The target is a LuxR family transcriptional regulator from Agromyces.

Target sequence: MSSDRAIRVVVADDHDIFRAGMRALLAAETGVEVEGEASDGAGALAATLAARPDVLMLDVEMPGVPVLSTITRVLAESPGTRVVVVTMHRDRVLTDSLLTAGASTFISKFATSAELIAAVRMVAPSAEQRSAPQLAKSVLSPREREVMALISNGLSNEAISRKLSISISTVKRHNTHIYAKLGATSRTDAVRRAWTLGEFAEAGSSTNFARVA

Starting binder: MKFLEKFNRKDYFPDPEEANKLIEKGRKIYKSRSPEEMFKLLDKALPKPSFAQLVYVVSFVLSE

Predicted starting complex, target first:
């Protein structure tokens, strides 16, 4: 048996029993894990950003923030997440709008459990994509991690610009996003926070940069 | 239960006999079972229930 990682799912539905049922049926599946739950659109976004799941199963009839806004923000802020829209009813105008906004598929709650699971497997990233070393719980994007690593090694913005073949202004933009995501107030603070948050939790040494042999 | 107040049984089960059979199965397994265990066991019923039908029956049995 390969060591493929599970498909990680967040379930968002404002009805407690629907949510419990979906969790139970997904959790019974080999290779699928429920990483979070939510009962409204704001909660769905928050749970998605916290878990960075492969799939968000999203009910269209939750109160509060419109589901279209939720989908748009999820796809912008967690681009590795696929959205499966789940509903009791089919409204062609609404479903077309949600698919146009980037939802991967639309499925009825009157589908069988097997059909719901098949939709999750169909839209999820491939097993190889899921099994790659992931920054799934990382707050930094892959490019931001590259920049953060060079910052940690002491490279100036000019040196980073040359090494990555991007403009200095682009490096500064990455720095701004990195500092905001880490809550950092300085370059030195960013390095410290990246270690604390596990952004550099490789090798396990506290002295990776100024090495005394 | 607010879920059941919004949705009639006939919306979930066009055939009332299928509803009665699944409800009776739910009643037989209800004791000492969590809702999660009820979902897993009822999902094995034949003919295969929809997810919405499972939710309806679990909600109904728990509300009795």
């Amino acid at each position: 048996m390969s060591s493929d990682r599970a498909i990680r799912v967040v379930v968002a539905d404002d009805h407690d029993i629907f949510r419990a049922g979906m969790r139970a049926l997904l959790a019974a599946e080999t290779g699928v894990e429920v990483e979070g739950e939510a009962s409204d659109g704001a909660g769905a976004l928050a749970a998605t950003l916290a878990a960075r799941p492969d799939v968000l199963m999203l009910d269209v009839e939750m109160p509060g923030v419109p589901v279209l806004s939720t989908i748009t923000r999820v796809l912008a802020e967690s681009p590795g997440t696929r959205v499966v829209v789940v509903t009791m009813h089919r409204d062609r105008v609404l479903t077309d709008s949600l698919l146009t906004a980037g939802a991967s598929t639309f499925i009825s709650k009157f589908a069988t459990s097997a059909e719901l699971i098949a939709a999750v497997r169909m839209v999820a990233p491939s097993a190889e994509q899921r099994s790659a070393p992931q920054l799934a719980k990382s707050v930094l994007s892959p490019r931001e991690r590259e920049v953060m690593a060079l910052i940690s090694n002491g490279l100036s913005n000019e040196a980073i610009s040359r090494k990555l073949s991007i403009s200095i202004s682009t490096v500064k933009r990455h720095n701004t996003h990195i500092y905001a995501k880490l809550g950092a107030t300085s370059r030195t603070d960013a390095v410290r926070r990246a270690w604390t948050l596990g952004e550099f939790a490789e090798a396990g040494s506290s002295t990776n940069f100024a090495r005394v042999a | 239960m607010k879920f059941l107040e919004k949705f009639n049984r006939k919306d979930y089960f066009p055939d009332p006999e299928e509803a009665n059979k699944l409800i009776e199965k739910g009643r037989k397994i209800y004791k000492s079972r969590s809702p999660e265990e009820m979902f897993k066991l009822l999902d094995k019923a034949l003919p295969k229930p929809s997810f919405a039908q499972l939710v309806y029956v679990v909600s109904f049995v728990l509300s009795e």

Every structure and binding outcome described here is computed, and none is measured.

What does F3Y+K48G do to the starting binder?

Prediction: The pair is predicted to stabilize the complex, and this variant becomes the current lead. In the binder's first helix, Phe3 rests against target His15 and Phe18, whereas Tyr3 has no lasting partner. The binder's loop residue Lys48 lies against target Thr112, which Gly48 only grazes. Elsewhere, binder Glu36 shifts from target Ala24 to Ala20 and Arg23. Glycine's flexibility may let the binder settle differently, but neither mutation is tested alone.

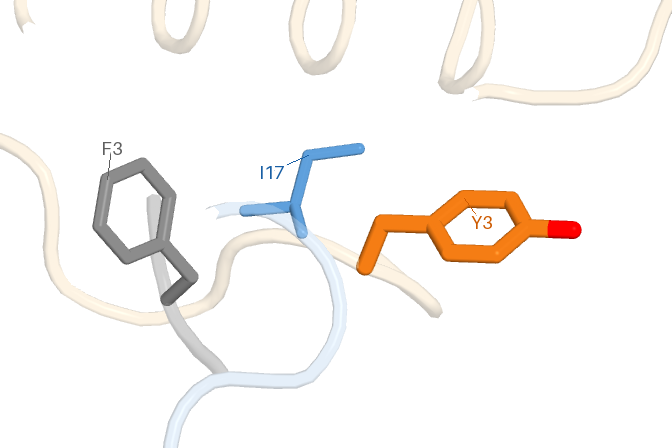
F3Y is shown near target Ile17, with the old side chain gray, the new one orange and the target blue. Here and below, any dashes link polar atoms that lie close in one sampled model; a bond that most other predictions lack is treated as absent in the text.

How does the current lead respond to F7Y+V58T+S59K?

Prediction: By the model, it becomes far less likely to bind, with no reliable placement on the target. In the lead, the binder's loop residue Phe7 meets target His15, Ile17 and Phe18, while Ser59 and, marginally, Val58 in its fourth helix reach target Ile17. Added hydroxyls and a charge may suit this largely nonpolar patch poorly.

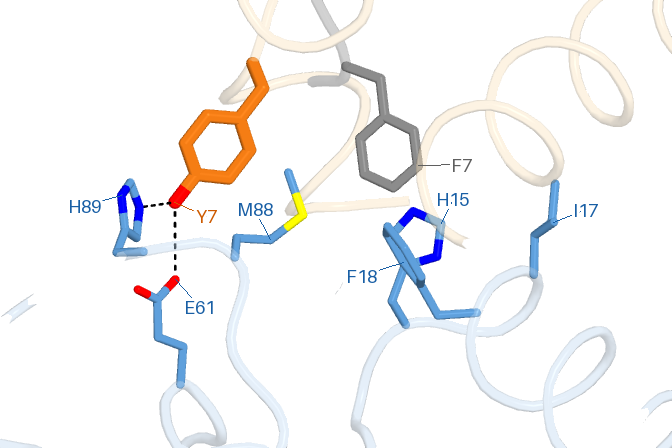
F7Y is shown with target residues including His15, Ile17, Phe18 and Met88.

What happens with F7T+E36W+V58L?

Prediction: These mutations are predicted to destabilize the complex severely, leaving its arrangement uncertain. Threonine removes the binder's Phe7 ring, and tryptophan in its third helix cannot keep Glu36's salt bridge to target Arg23. Either loss could matter, as could the larger binder Leu58 near target Ile17.

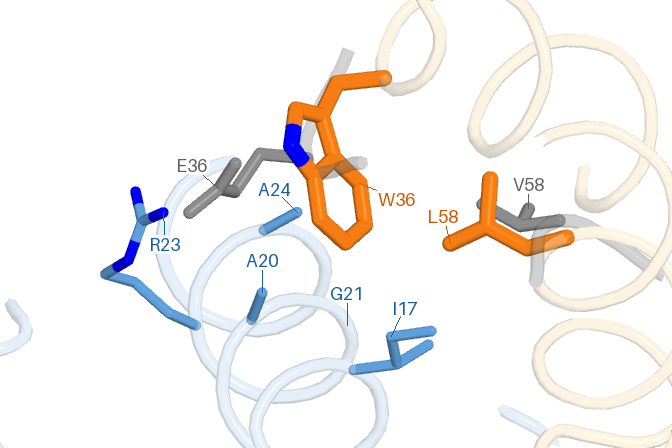
E36W and V58L appear with target Ile17, Ala20, Gly21, Arg23 and Ala24.

Where does Y12I+E36M+F51Y leave the binder?

Prediction: It is about as likely to bind as before, by the model, so the lead stays. The binder's loop residue Tyr12 touches target Phe18, Met88 and Phe110, while Ile12 keeps only Phe110. Binder Met36 lies against target Arg23 and Ala24 without a salt bridge. In the binder's fourth helix, Tyr51 occupies Phe51's pocket and adds a hydrogen bond to the backbone of target Phe18. Gains and losses may cancel, and the salt bridge appears dispensable here.

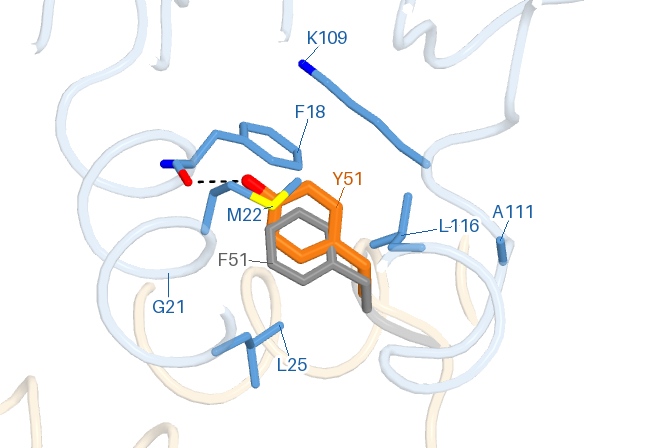
F51Y is shown among target Phe18, Gly21, Met22, Leu25, Lys109, Ala111 and Leu116.

What follows from E36H+D43L+S50W?

Prediction: The model finds binding far less likely and gives no dependable structure for the complex. The binder gives up both Glu36's salt bridge and the hydrogen bond from Asp43, also in its third helix, to target Ser113. Tryptophan may also be too bulky where the binder's small loop residue Ser50 meets target Phe110.

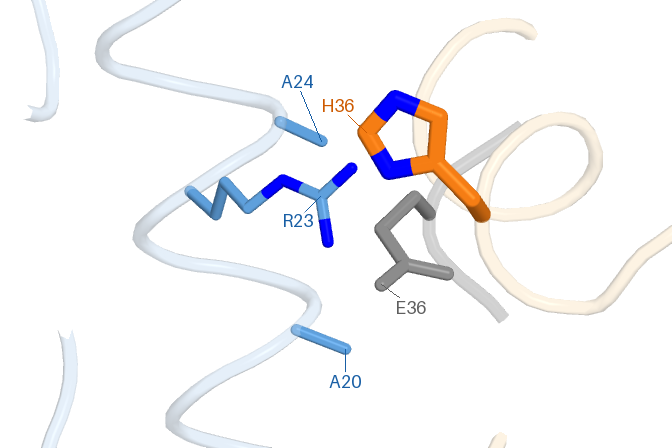
E36H appears beside target Ala20, Arg23 and Ala24.

How does S32G+K40V+P49A compare with the current lead?

Prediction: This variant is predicted to stabilize the complex and takes over as lead. In the binder's third helix, Lys40 has no persistent contact, but Val40 sits against target Ala24. Neighboring binder Phe39 gains target Ile17 and Ala20 while losing Leu25. The two loop mutations add no contacts of their own. A compact nonpolar side chain plausibly suits this alanine-rich target helix, though the credit belongs to the three mutations together.

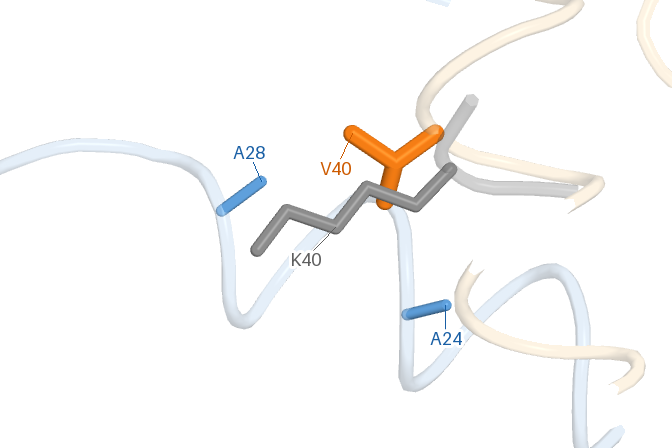
K40V is shown with target Ala24 and Ala28.

What is the effect of K2M+F51W+V58P?

Prediction: Strong destabilization is predicted, and the binder cannot be placed with confidence. Its Phe51 fits among target Phe18, Gly21, Met22, Leu25, Lys109 and Leu116, a pocket that may be too small for tryptophan. Proline could also distort the binder's fourth helix, since it cannot donate a backbone hydrogen bond. Binder Lys2 only skims the target in the lead.

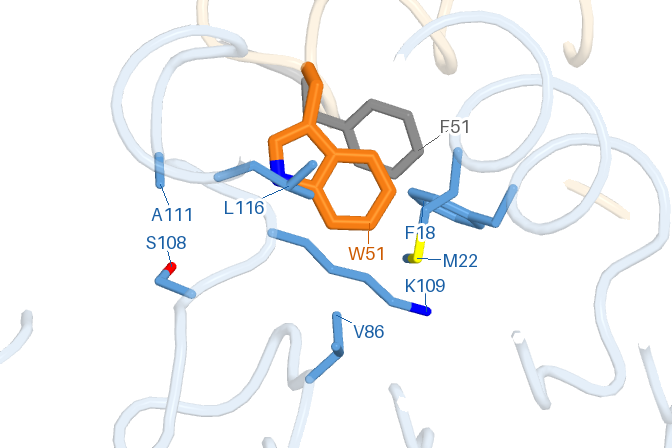
F51W appears with target residues including Phe18, Met22, Lys109 and Leu116.

How does E5L+F39N+F51N fare?

Prediction: The variant is far less likely to bind, by the model, and no convincing complex emerges. Binder Glu5 is peripheral, but binder Phe39 covers target Ile17, Ala20 and Gly21, and binder Phe51 fills the pocket. Replacing both rings with small, polar asparagines probably removes much of the buried nonpolar surface.

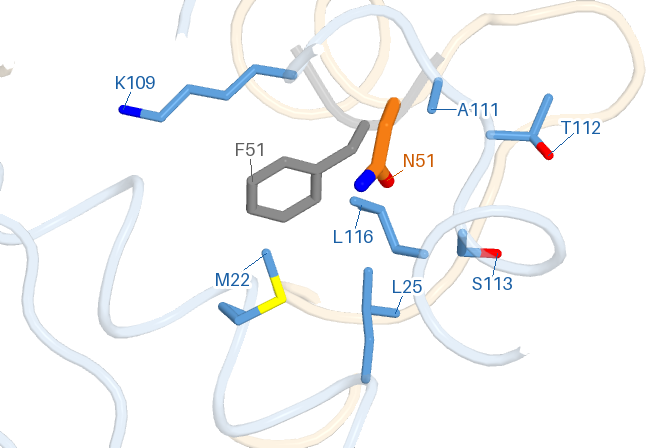
F51N is overlaid on the lead's pose, near target residues including Met22, Leu25 and Leu116.

What does M1G+E5K+F60K do?

Prediction: Predicted stability is essentially unchanged, and the lead is kept. Binder Met1 and Phe60 have no regular target partners, and binder Glu5 merely brushes target His15. None of the replacements makes a lasting contact, which fits the neutral result.

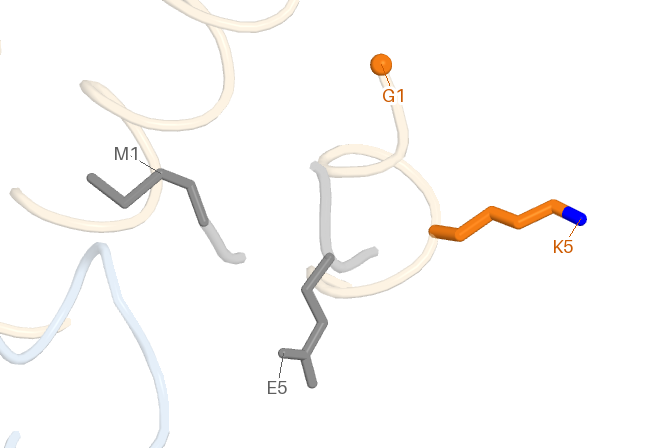
M1G and E5K are shown with no target residue close enough to draw.

What comes of G48H+S50H+V55Y?

Prediction: The combination is predicted to destabilize the complex greatly. Binder His48 hardly reaches target Thr112, and binder His50 adds a hydrogen bond to the backbone of target Phe110. In the binder's fourth helix, Tyr55 touches target Ile17 and Phe18 as Val55 does, but binder Phe7 loses both. The larger ring may crowd Phe7 out. A new hydrogen bond does not guarantee a better interface.

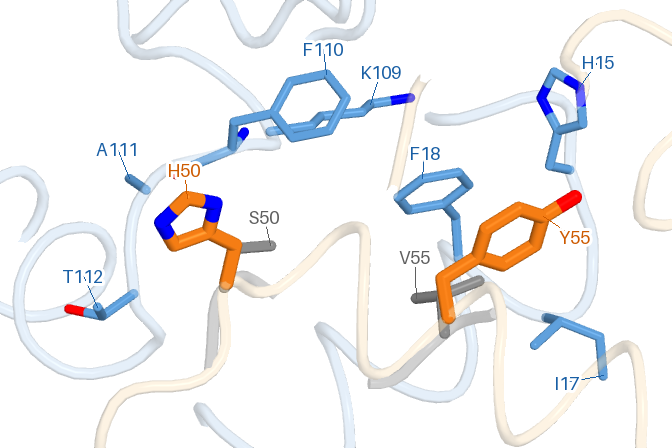
S50H and V55Y appear with target residues including Ile17, Phe18 and Phe110.

How does the binder respond to P47L+F51Y+A52E?

Prediction: Binding becomes much less likely, by the model, with no trustworthy bound arrangement. Binder Tyr51 is tolerated in an earlier combination, which points toward the other mutations. Binder Ala52 nestles against target Lys109 and Phe110 and shares a backbone hydrogen bond with Lys109, so glutamate may not fit. Losing binder Pro47, at the fringe of target Thr112, could also loosen the preceding loop.

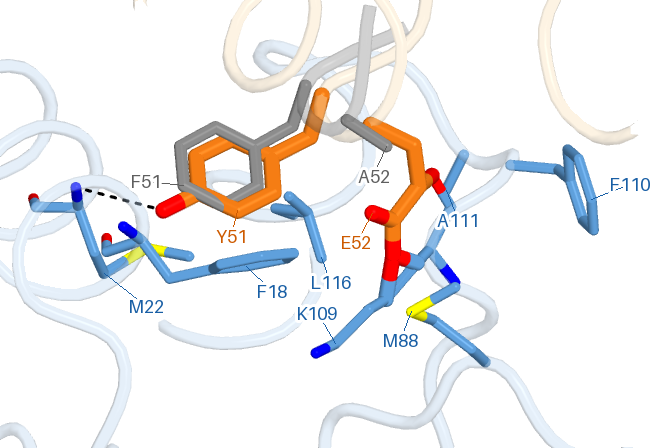
F51Y and A52E are shown with target residues including Phe18, Lys109, Phe110 and Ala111.

What happens with E5K+N20D+Y30K?

Prediction: By the model, this variant is more likely to bind, and it becomes the current lead. Binder Lys5 loses Glu5's faint touch on target His15, while positions 20 and 30 in the binder's second helix have no steady contact before or after. The contacts do not explain the gain, and E5K also appears in an earlier neutral variant.

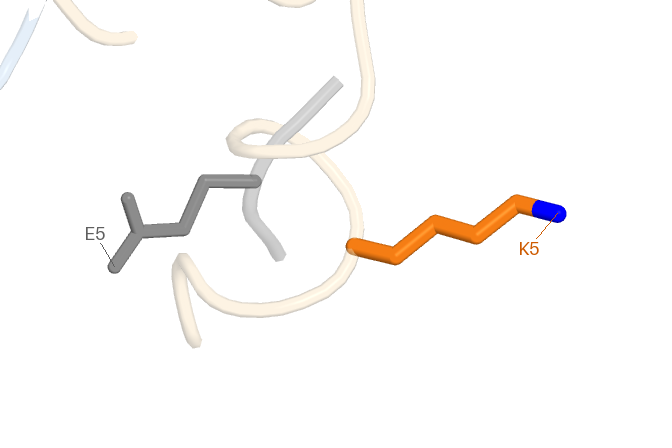
E5K is shown with no target residue within drawing range.

Where does K6G+F7L+P35V leave the complex?

Prediction: Its computed stability stays about level, so the lead is retained. Binder Phe7 lies against target Ile17 and Phe18, whereas Leu7 meets target His15. Binder position 6 remains without a partner, and binder Val35 just reaches target Ala20. The ring at position 7 thus seems replaceable, so its loss alone may not explain the earlier result with F7T.

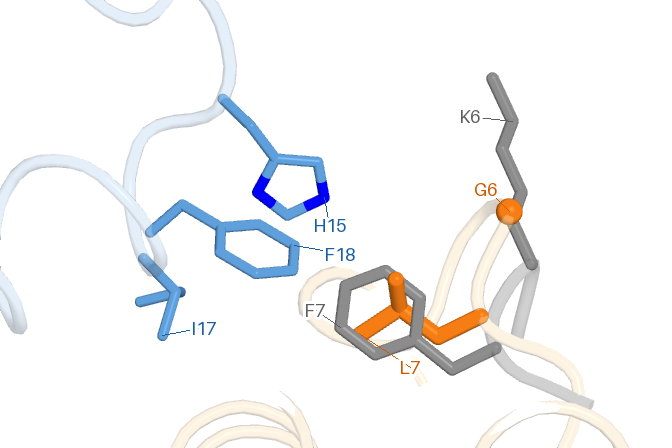
F7L and K6G appear with target His15, Ile17 and Phe18.

What is the effect of D11L+D43E+V55I?

Prediction: These mutations are predicted to destabilize the complex sharply. The binder's loop residue Leu11 meets target Phe110 more fully than Asp11 does, but its Glu43 loses Asp43's hydrogen bond to target Ser113 and contact with Leu25. Binder Ile55 keeps target Ile17 and Phe18, while binder Phe7 and Phe39 both lose Ile17, and binder Phe51 loses Leu25. One extra carbon at position 43 or 55 may be enough to disturb a close fit.

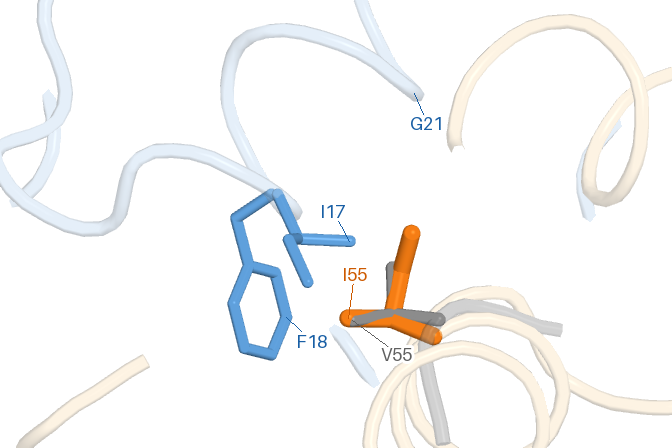
V55I is shown beside target Ile17, Phe18 and Gly21.

How does G26A+D43S+S63D fare?

Prediction: The model finds it about equally likely to bind, and the lead stands. Binder positions 26 and 63 remain off the interface. Binder Ser43 only grazes target Leu25 and Ser113, so Asp43's hydrogen bond appears optional. The setbacks with leucine and glutamate there may instead reflect their bulk or the accompanying mutations.

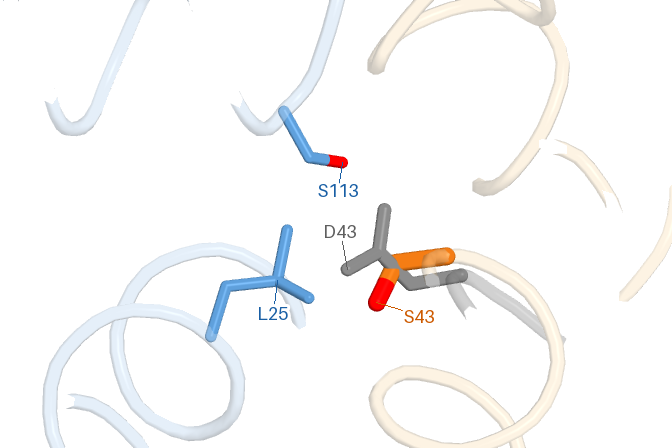
D43S appears with target Leu25 and Ser113.

The best design overall carries F3Y+K48G, S32G+K40V+P49A and E5K+N20D+Y30K. By the model, it is far more likely to bind than the starting binder, and its interface is predicted with confidence.

Final binder: MKYLKKFNRKDYFPDPEEADKLIEKGRKIKKGRSPEEMFVLLDKALPGASFAQLVYVVSFVLSE

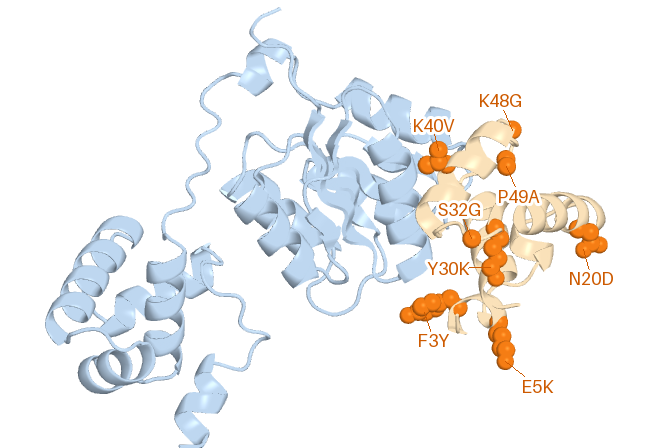
The final complex shows the target in pale blue and the binder in pale orange, with side chains that differ from the start as orange spheres.

Against this target, the predictions favor a mostly nonpolar interface centered on binder Phe51, in the pocket lined by target Phe18, Met22, Leu25 and Leu116. Backbone hydrogen bonds join binder Phe51 to target Ala111 and binder Ala52 to target Lys109. Tyrosine can fit at binder position 51, and the residues nearby are best kept small, as Ser50, Ala52 and Val55 are.

Along the target helix from Ile17 to Ala28, the predictions favor binder Phe39 and a compact nonpolar Val40, with phenylalanine or leucine at binder position 7. Binder Tyr12 spans target Phe18, Met88 and Phe110, though isoleucine is tolerated in one combination. The polar links from binder Glu36 to target Arg23 and from binder Asp43 to target Ser113 appear replaceable.

The binder changes to avoid, each inferred from combined mutations, are small polar residues at 39 and 51, tryptophan at 51, added bulk at 43, 50, 52 or 55, proline within the fourth helix, and new polar groups facing target Ile17.